# Side-chain edits in an antibody against ribosomal protein uL30

Target, large ribosomal subunit protein uL30 from Xanthomonadales: MAKTKATAAKTIRVRLFKSINGCQERHRVSVRALGLRKLNDVRELVDSPSVRGLVNQVSYLVRIEESA

Starting antibody Fv: VH: EVQLVQSGAEVKKPGSSVKVSCKASGGTFILFFISWVRQAPGQGLEWMGVIFVAADKANYAQKFQGRVTITADESTSTAYMELSSLRSEDTAVYYCARLHPLYDYLDYWGQGTLVTVSS VL: NFMLTQPHSVSESPGKTVTISCTRSSGSIGSNTLQWYQQRPGSAPTTVIYEDSKRPSGVPDRFSGSIDSSSNSASLTISGLKTEDEADYYCQSIESYNGKSVFGGGTKLTVL

Computed backbone of the complex, before any changes:
């Protein structure tokens, strides 16, 4: 069977994998806006350009994890 | 400078629902956390819930769980609070307030919306 | 699942010092951050203390906040009391991770 074509996911799963201590204020704001505070916090977020933009700003602290 | 402007006063009958809007200007709305706080006449402040706009995730006070829905629309920079199954005890001024993006406090408040529930 | 209890009212003379307490009913007062708001009649509240003891810009240093783990309480202290300090004061507990919050019942401060 061919792989089922995935419908575009409505959410992405993100993890804070590095401490925000010592980071620029703008980056700490972006991390908190994603609902992340403590090291290894995980959030399910709407997959939108705005959310992806925030993740990209802080990609050295936050990674997207696949769940499908 | 951030401003939060709420919809106008409402008079409702018991058993109905109310939806209060909170339009934000200034700042970047996707970064906002919007809390809802009410105050019955002559009474104290009562926290109802908060929405993290980017996460599209709301957390509610247990007292209101099942009756309150908090949402946000990024395209209009507007948060909403809907309270259902209204009773006379729900008569209050309803405030939206921004939870500061870095610190734990409500730094900007809307002007309040009086909701009167009477039969 | 907890309550914050404040005295219903306090009063003190201009120039004196007043302390308003905020006691947590269960769990540790230190588990969350503790804020204080001032509200004058007909107005939305404004913040005077956040995260236990910090002041927002523009709040005079005669407002101070503290936590006492032994009594499981927080205190707002206003020194050099002025007539414009007459207002209602609310404590608020915030769980930083999720923004969940509890307000105290409020304290009416009268300056005579």
């Amino acid at each position: 069977m061919a792989k089922t074509k995935a419908t575009a996911a409505k959410t992405i799963r993100v993890r804070l994998f590095k401490s925000i201590n010592g980071c620029q204020e703008r980056h700490r704001v972006s991390v908190r806006a994603l609902g992340l505070r403590k090291l290894n916090d995980v959030r399910e977020l709407v997959d939108s350009p705005s959310v992806r933009g925030l993740v990209n700003q802080v990609s050295y602290l936050v990674r997207i994890e696949e769940s499908a | 400078e951030v401003q939060l402007v709420q919809s106008g006063a409402e008079v409702k009958k018991p058993g109905s629902s109310v939806k209060v809007s909170c339009k934000a200007s200034g700042g970047t709305f996707i970064l906002f956390f919007i809390s809802w706080v009410r105050q019955a006449p002559g009474q104290g402040l009562e926290w109802m819930g908060v929405i993290f706009v980017a996460a599209d995730k709301a957390n509610y006070a247990q007292k209101f769980q099942g009756r309150v829905t908090i949402t946000a629309d990024e395209s209009t920079s507007t948060a909403y609070m809907e309270l259902s199954s209204l009773r006379s005890e729900d008569t209050a001024v309803y405030y939206c307030a921004r939870l500061h993006p870095l610190y734990d406090y409500l730094d900007y408040w809307g002007q309040g919306t009086l909701v009167t529930v009477s039969s | 699942n907890f309550m914050l209890t404040q005295p219903h009212s306090v009063s003190e003379s201009p120039g004196k010092t007043v302390t308003i307490s905020c006691t947590r009913s269960s769990g540790s007062i230190g588990s969350n951050t503790l804020q204080w708001y001032q509200q004058r009649p007909g107005s939305a509240p404004t913040t005077v203390i956040y995260e236990d003891s910090k002041r927002p810009s523009g709040v005079p240093d005669r407002f101070s906040g503290s936590i006492d783990s032994s009594s499981n309480s927080a205190s707002l202290t206003i020194s050099g009391l002025k007539t414009e300090d007459e207002a209602d004061y609310y404590c608020q507990s915030i769980e930083s991770y999720n923004g969940k919050s509890v307000f105290g019942g409020g304290t009416k401060l009268t300056v005579l």

HC and LC mark the antibody's heavy and light chains, each numbered sequentially; residues without either label belong to the target. The site includes a helical stretch bearing Glu25, Arg28, Val29, Arg32 and Ala33, a loop with Gly35 and Arg37, strand residue Leu45, and another helical stretch bearing Ser50, Val51 and Leu54.

All structures and effects here are computed predictions, not measurements.

## HC Leu102→Ile

Q: True or false: HC Leu102→Ile is predicted to cost some binding.

A: True, predicted binding falls. In CDR-H3, the leucine lies against Glu25, Arg28 and Val29 and makes a backbone hydrogen bond to Arg32. Isoleucine yields no reliable complex, perhaps because it branches closer to the backbone. Leucine stays.

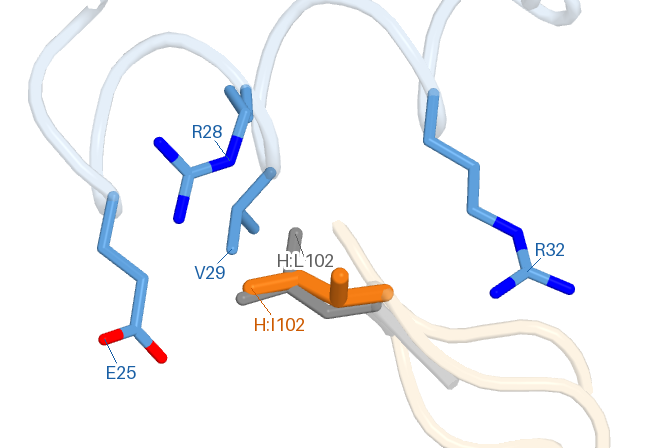
HC Leu102→Ile, old side chain gray and new orange, with target Glu25, Arg28, Val29 and Arg32 in blue. Only one of the repeated predictions is pictured each time, with dashes for its possible hydrogen bonds; some don't hold up in repeat predictions, and the text doesn't count them.

## LC Tyr97→Thr

Q: Is the LC Tyr97→Thr variant expected to bind less well than the starting design?

A: No, about as well. This CDR-L3 position trades packing against Arg37 for a backbone hydrogen bond to Arg43, apparently an even exchange. The edit is not kept.

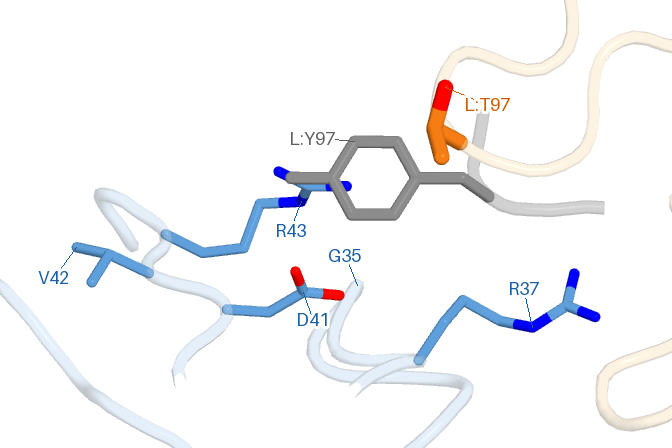
LC Tyr97→Thr near target Arg37 and Arg43.

## HC Leu31→Thr

Q: Is HC Leu31→Thr tolerated without loss of predicted affinity?

A: Yes, and predicted affinity even improves, so the edit carries forward. This CDR-H1 residue keeps Val29 and Ala33 but releases Leu54, while HC His100 and HC Tyr103 lose backbone hydrogen bonds to Arg32. These losses do not explain the gain; a smaller side chain may simply fit better.

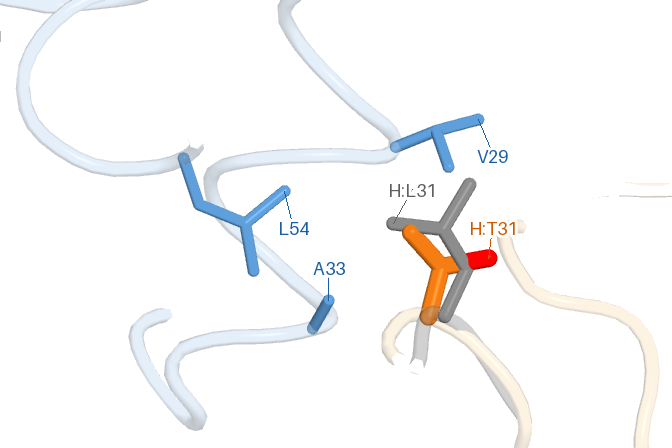
HC Leu31→Thr with target Val29, Ala33 and Leu54.

## HC Thr31→Ile

Q: Before HC Thr31→Ile goes on the order sheet, is it predicted to hurt binding?

A: Yes, modelled binding suffers. Isoleucine reaches Leu54, HC Asp56 meets Val46, and LC Tyr97 gains a backbone hydrogen bond to Arg43. Both side chains are beta-branched, so threonine's advantage may lie in its size or hydroxyl. Threonine stays.

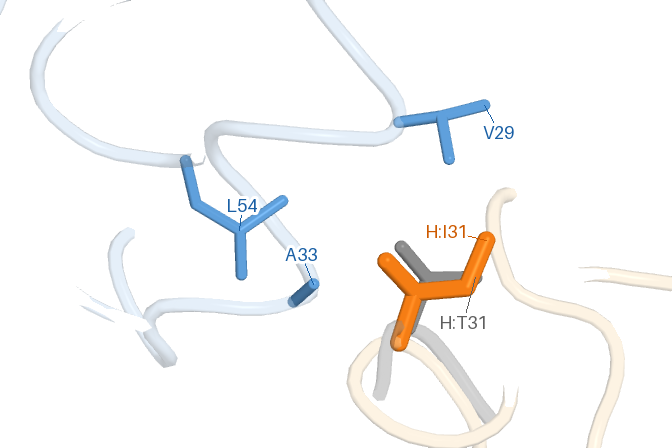
HC Thr31→Ile beside target Val29, Ala33 and Leu54.

## HC Leu102→Gln

Q: True or false: HC Leu102→Gln would lower predicted binding.

A: True, by a large margin, and the edit is dropped. No dependable pose emerges. A polar amide probably substitutes poorly for leucine against Val29 and the hydrocarbon stems of Glu25 and Arg28.

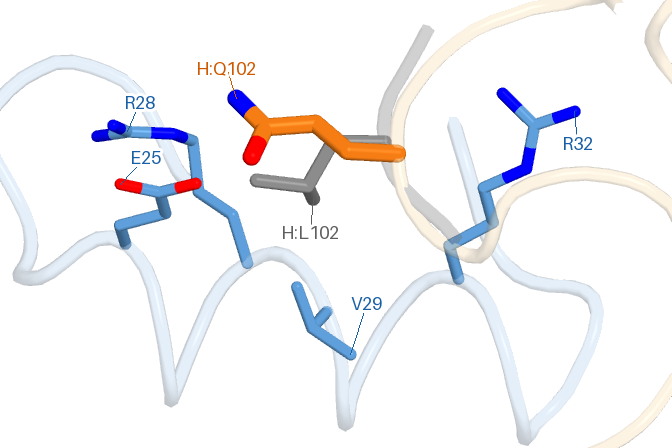
HC Leu102→Gln with target Glu25, Arg28, Val29 and Arg32.

## HC Thr31→Phe

Q: Is HC Thr31→Phe predicted to bind less well than the best design so far?

A: Yes, less well, so threonine remains. Phenylalanine adds Leu54 to the Val29 and Ala33 contacts, as leucine and isoleucine do. Extra hydrophobic bulk again seems unhelpful.

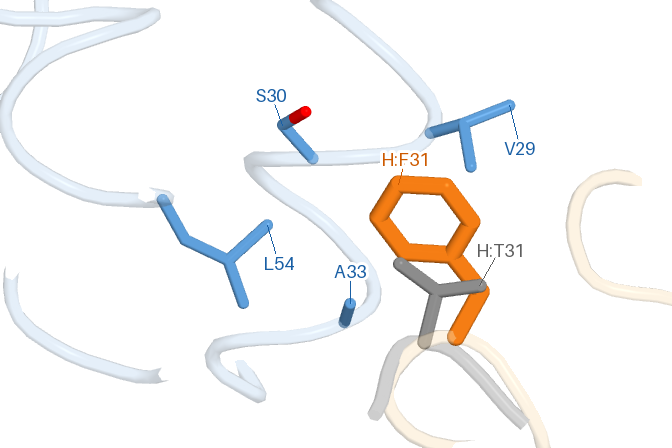
HC Thr31→Phe near target Val29, Ala33 and Leu54.

## HC Thr31→Phe/LC Ser96→Glu

Q: Is HC Thr31→Phe/LC Ser96→Glu tolerated without loss of computed affinity?

A: No, computed affinity drops, and neither edit is kept. The CDR-L3 serine only grazes Arg32 and Arg37. Glutamate could complement their charges, but the complex is too uncertain to tell. Phenylalanine is already unfavorable alone, leaving glutamate's effect unclear.

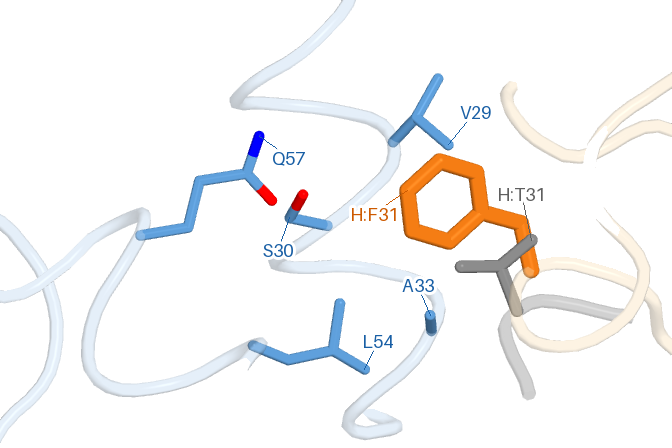
HC Thr31→Phe with target Val29, Ala33, Leu54 and Gln57.

## HC Phe33→Leu/HC Ala55→Glu

Q: Before ordering HC Phe33→Leu/HC Ala55→Glu, should we expect weaker binding?

A: Yes, predicted binding weakens, and the pair is set aside. The CDR-H1 phenylalanine rests on Arg32 and Ala33, while the CDR-H2 alanine just brushes Leu45. The variant cannot be placed reliably; the lost ring, the added charge or both could be responsible.

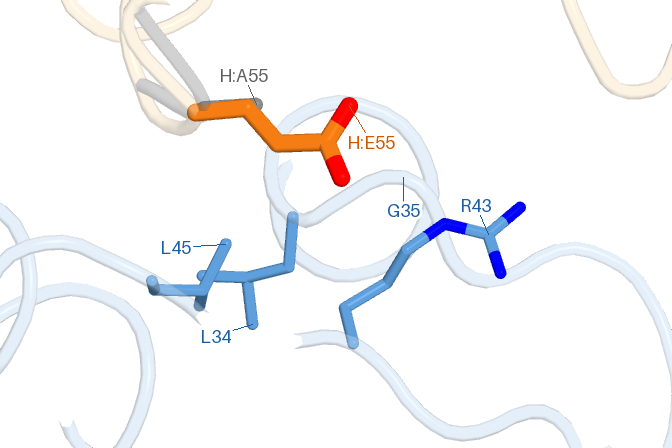
HC Ala55→Glu near target Leu34, Gly35, Arg43 and Leu45.

## HC Ile30→Tyr/HC Leu102→Gln

Q: True or false: HC Ile30→Tyr/HC Leu102→Gln costs modelled binding.

A: True, a great deal, so both are discarded. The CDR-H1 isoleucine normally covers Ser50 and Leu54, but this variant has no trustworthy pose. Glutamine alone causes a large loss, so this step says little about tyrosine.

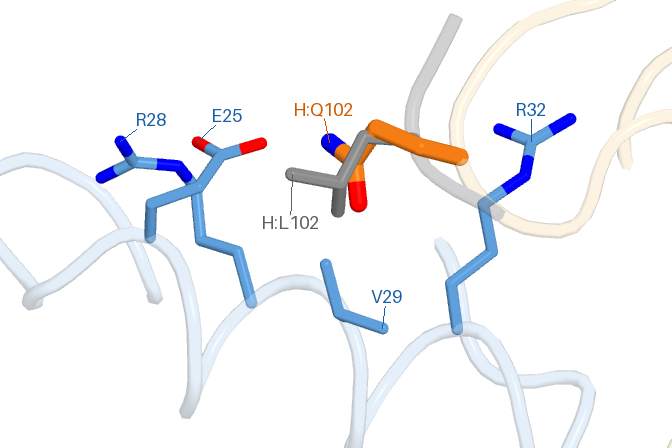
HC Leu102→Gln beside target Glu25, Arg28, Val29 and Arg32.

## HC Ala55→Leu

Q: Is HC Ala55→Leu expected to bind less well than the best design so far?

A: No, it is predicted to bind far better, and it carries forward. Where alanine scarcely reaches Leu45, leucine settles against Gly35, Arg43 and Leu45. Its longer nonpolar side chain probably fills unused space beside the target's loop and strand.

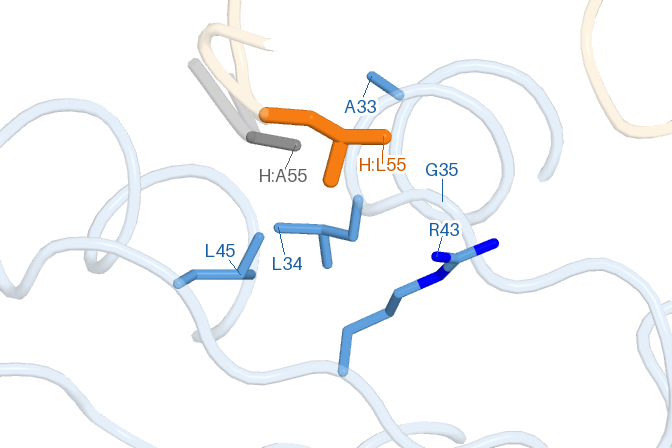
HC Ala55→Leu with target Gly35, Arg43 and Leu45.

## HC Ala54→Met

Q: Is HC Ala54→Met tolerated without loss of predicted affinity?

A: No, predicted affinity falls sharply, so alanine stays. This CDR-H2 alanine lightly touches Ala33, Leu45, Val51 and Leu54. Methionine presses against Ala33, Leu34, Val51 and Leu54, but HC Ile30 loses Ser50 and Leu54. Bulk here appears to displace a neighbor.

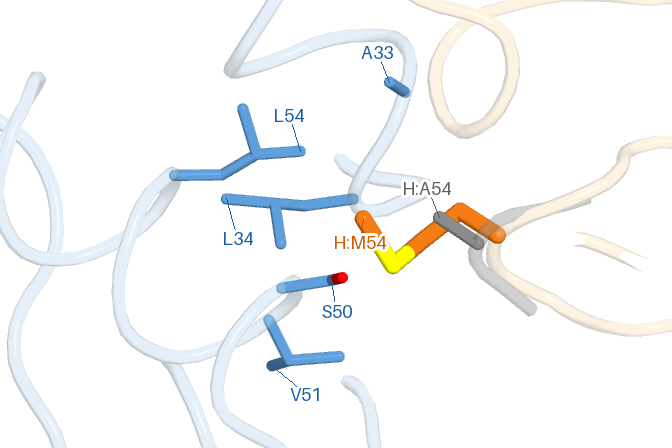
HC Ala54→Met among target Ala33, Leu34, Ser50, Val51 and Leu54.

## HC Leu102→Tyr

Q: Before HC Leu102→Tyr is ordered, is it predicted to harm binding?

A: Yes, severely, and leucine is retained. No credible pose replaces its packing along Glu25, Arg28 and Val29. With isoleucine and glutamine also faring worse, this spot seems to need leucine's shape as well as its hydrophobicity.

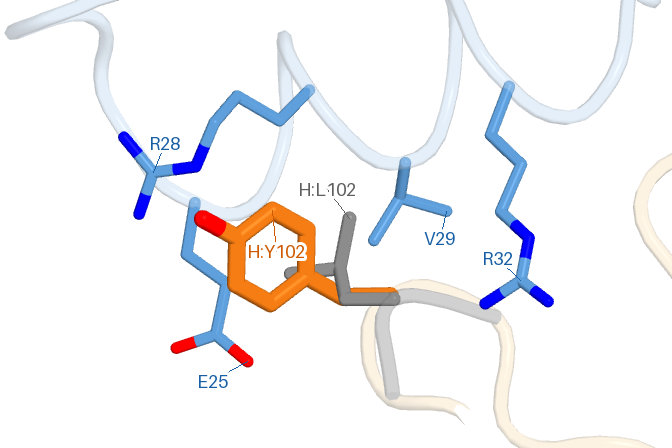
HC Leu102→Tyr near target Glu25, Arg28, Val29 and Arg32.

## LC Ile94→Val/LC Tyr97→Glu

Q: True or false: LC Ile94→Val/LC Tyr97→Glu sacrifices some predicted binding.

A: False; predicted binding rises, and both CDR-L3 edits carry forward. Neither residue at LC position 94 contacts the target consistently. Glutamate keeps tyrosine's contact with Arg37 but not Lys38. Meanwhile, HC Tyr103 gains a hydrogen bond to Glu25, and HC Leu102 loses its backbone bond to Arg32. An acid may suit this basic loop, but neither edit is tested alone.

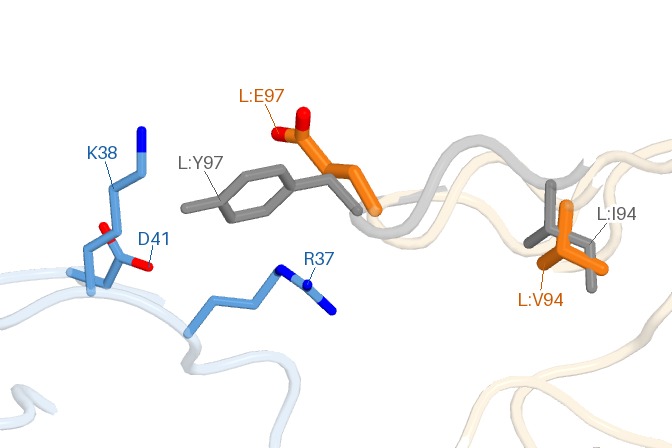
LC Ile94→Val/LC Tyr97→Glu with target Arg37, Lys38 and Asp41.

## HC Ala54→Trp/HC Leu55→Met

Q: Is HC Ala54→Trp/HC Leu55→Met predicted to bind less well than the best design so far?

A: Yes, far less well; neither is kept. Alanine's light contacts and leucine's packing against Gly35 give way to an uncertain complex. Crowding by tryptophan would fit the HC Ala54→Met result, although this step cannot separate the two edits.

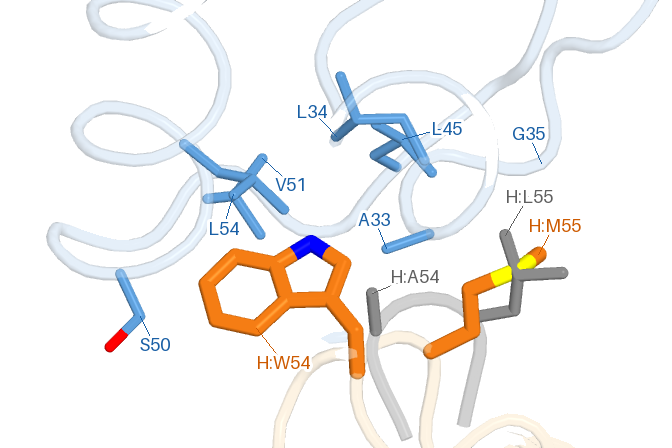
HC Ala54→Trp/HC Leu55→Met near target Ala33, Gly35, Leu45, Val51 and Leu54.

## HC Thr31→Arg

Q: Is HC Thr31→Arg tolerated without loss of modelled affinity?

A: No, modelled affinity declines, and threonine stays. Threonine by now touches Leu54 as well as Val29 and Ala33. Arginine keeps all three and hydrogen-bonds to Ser30 and Gln57, while HC Leu55 gains Leu34. Accommodating a large, charged side chain may cost more than these contacts return.

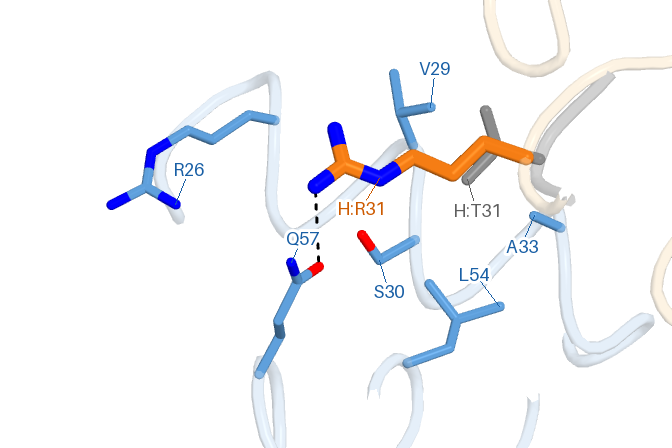
HC Thr31→Arg with target Val29, Ser30, Ala33, Leu54 and Gln57.

## HC Phe33→Gln/LC Ser96→Tyr

Q: Before HC Phe33→Gln/LC Ser96→Tyr joins the order, is it expected to hurt binding?

A: Yes, predicted binding suffers greatly, and the pair is dropped. Phenylalanine sits against Ala33, whereas glutamine only skims Arg32, Ala33 and Arg37. Tyrosine preserves serine's backbone hydrogen bond to Arg37 and leans on both arginines.

Elsewhere, salt bridges join HC Asp104 to Arg32 and LC Glu97 to Lys38, HC Leu102 trades Arg32 packing for a backbone bond, and HC Tyr103 loses its Glu25 bond. Losing the phenylalanine ring may outweigh the gains, but neither edit is isolated.

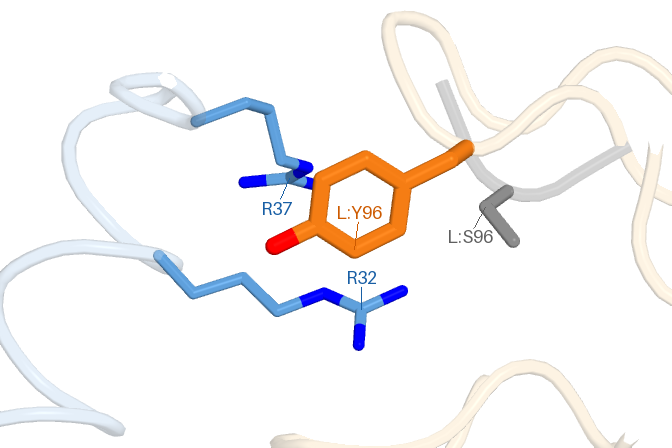
LC Ser96→Tyr beside target Arg32 and Arg37.

## LC Ser96→Thr

Q: True or false: LC Ser96→Thr would reduce predicted binding.

A: False; predicted binding is about the same. Packing against Arg37 replaces the backbone hydrogen bond to it, seemingly with little net effect. Serine stays.

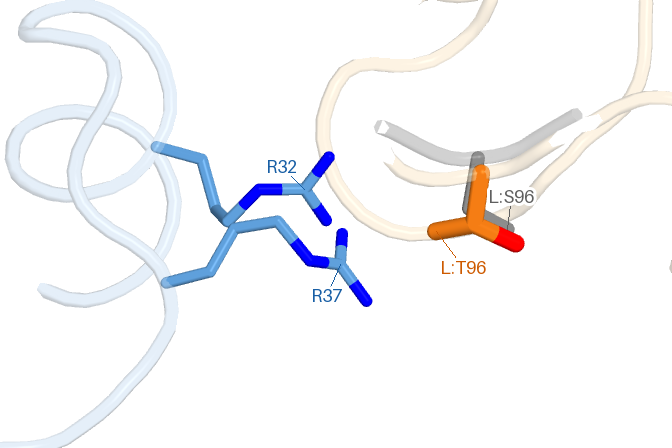
LC Ser96→Thr with target Arg32 and Arg37.

## What the target wants

Best design overall: VH: EVQLVQSGAEVKKPGSSVKVSCKASGGTFITFFISWVRQAPGQGLEWMGVIFVALDKANYAQKFQGRVTITADESTSTAYMELSSLRSEDTAVYYCARLHPLYDYLDYWGQGTLVTVSS VL: NFMLTQPHSVSESPGKTVTISCTRSSGSIGSNTLQWYQQRPGSAPTTVIYEDSKRPSGVPDRFSGSIDSSSNSASLTISGLKTEDEADYYCQSVESENGKSVFGGGTKLTVL

It carries HC Leu31→Thr/HC Ala55→Leu/LC Ile94→Val/LC Tyr97→Glu and is predicted to bind far better than the start, with a confidently modelled interface.

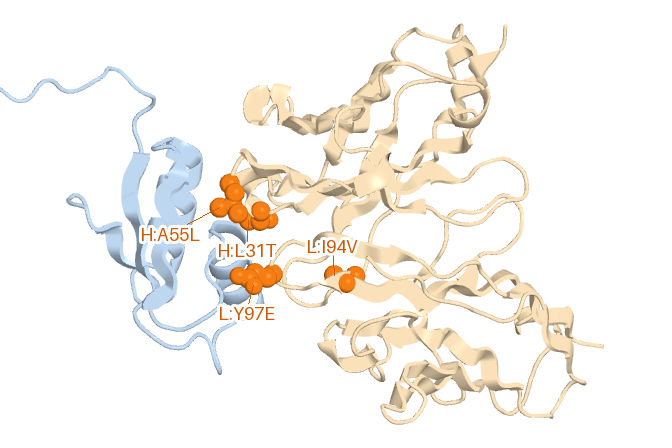
The final complex, target pale blue and binder pale orange, with side chains that differ from the start as orange spheres.

The predictions favor leucine at HC 102 against Glu25, Arg28, Val29 and Arg32, compact threonine at HC 31 over Val29 and Ala33, and leucine at HC 55 beside Gly35, with alanine next door at HC 54. Support for HC Phe33 and for LC Val94 with LC Glu97 comes only from paired edits. HC Ile30 packing and hydrogen bonds from HC Glu74 to Ser50, HC Tyr103 to Glu25 and LC Ser96 to Arg37 complete the interface.

The predictions argue against replacing HC Leu102, enlarging HC 31 or HC 54, and assuming that more contacts mean tighter binding.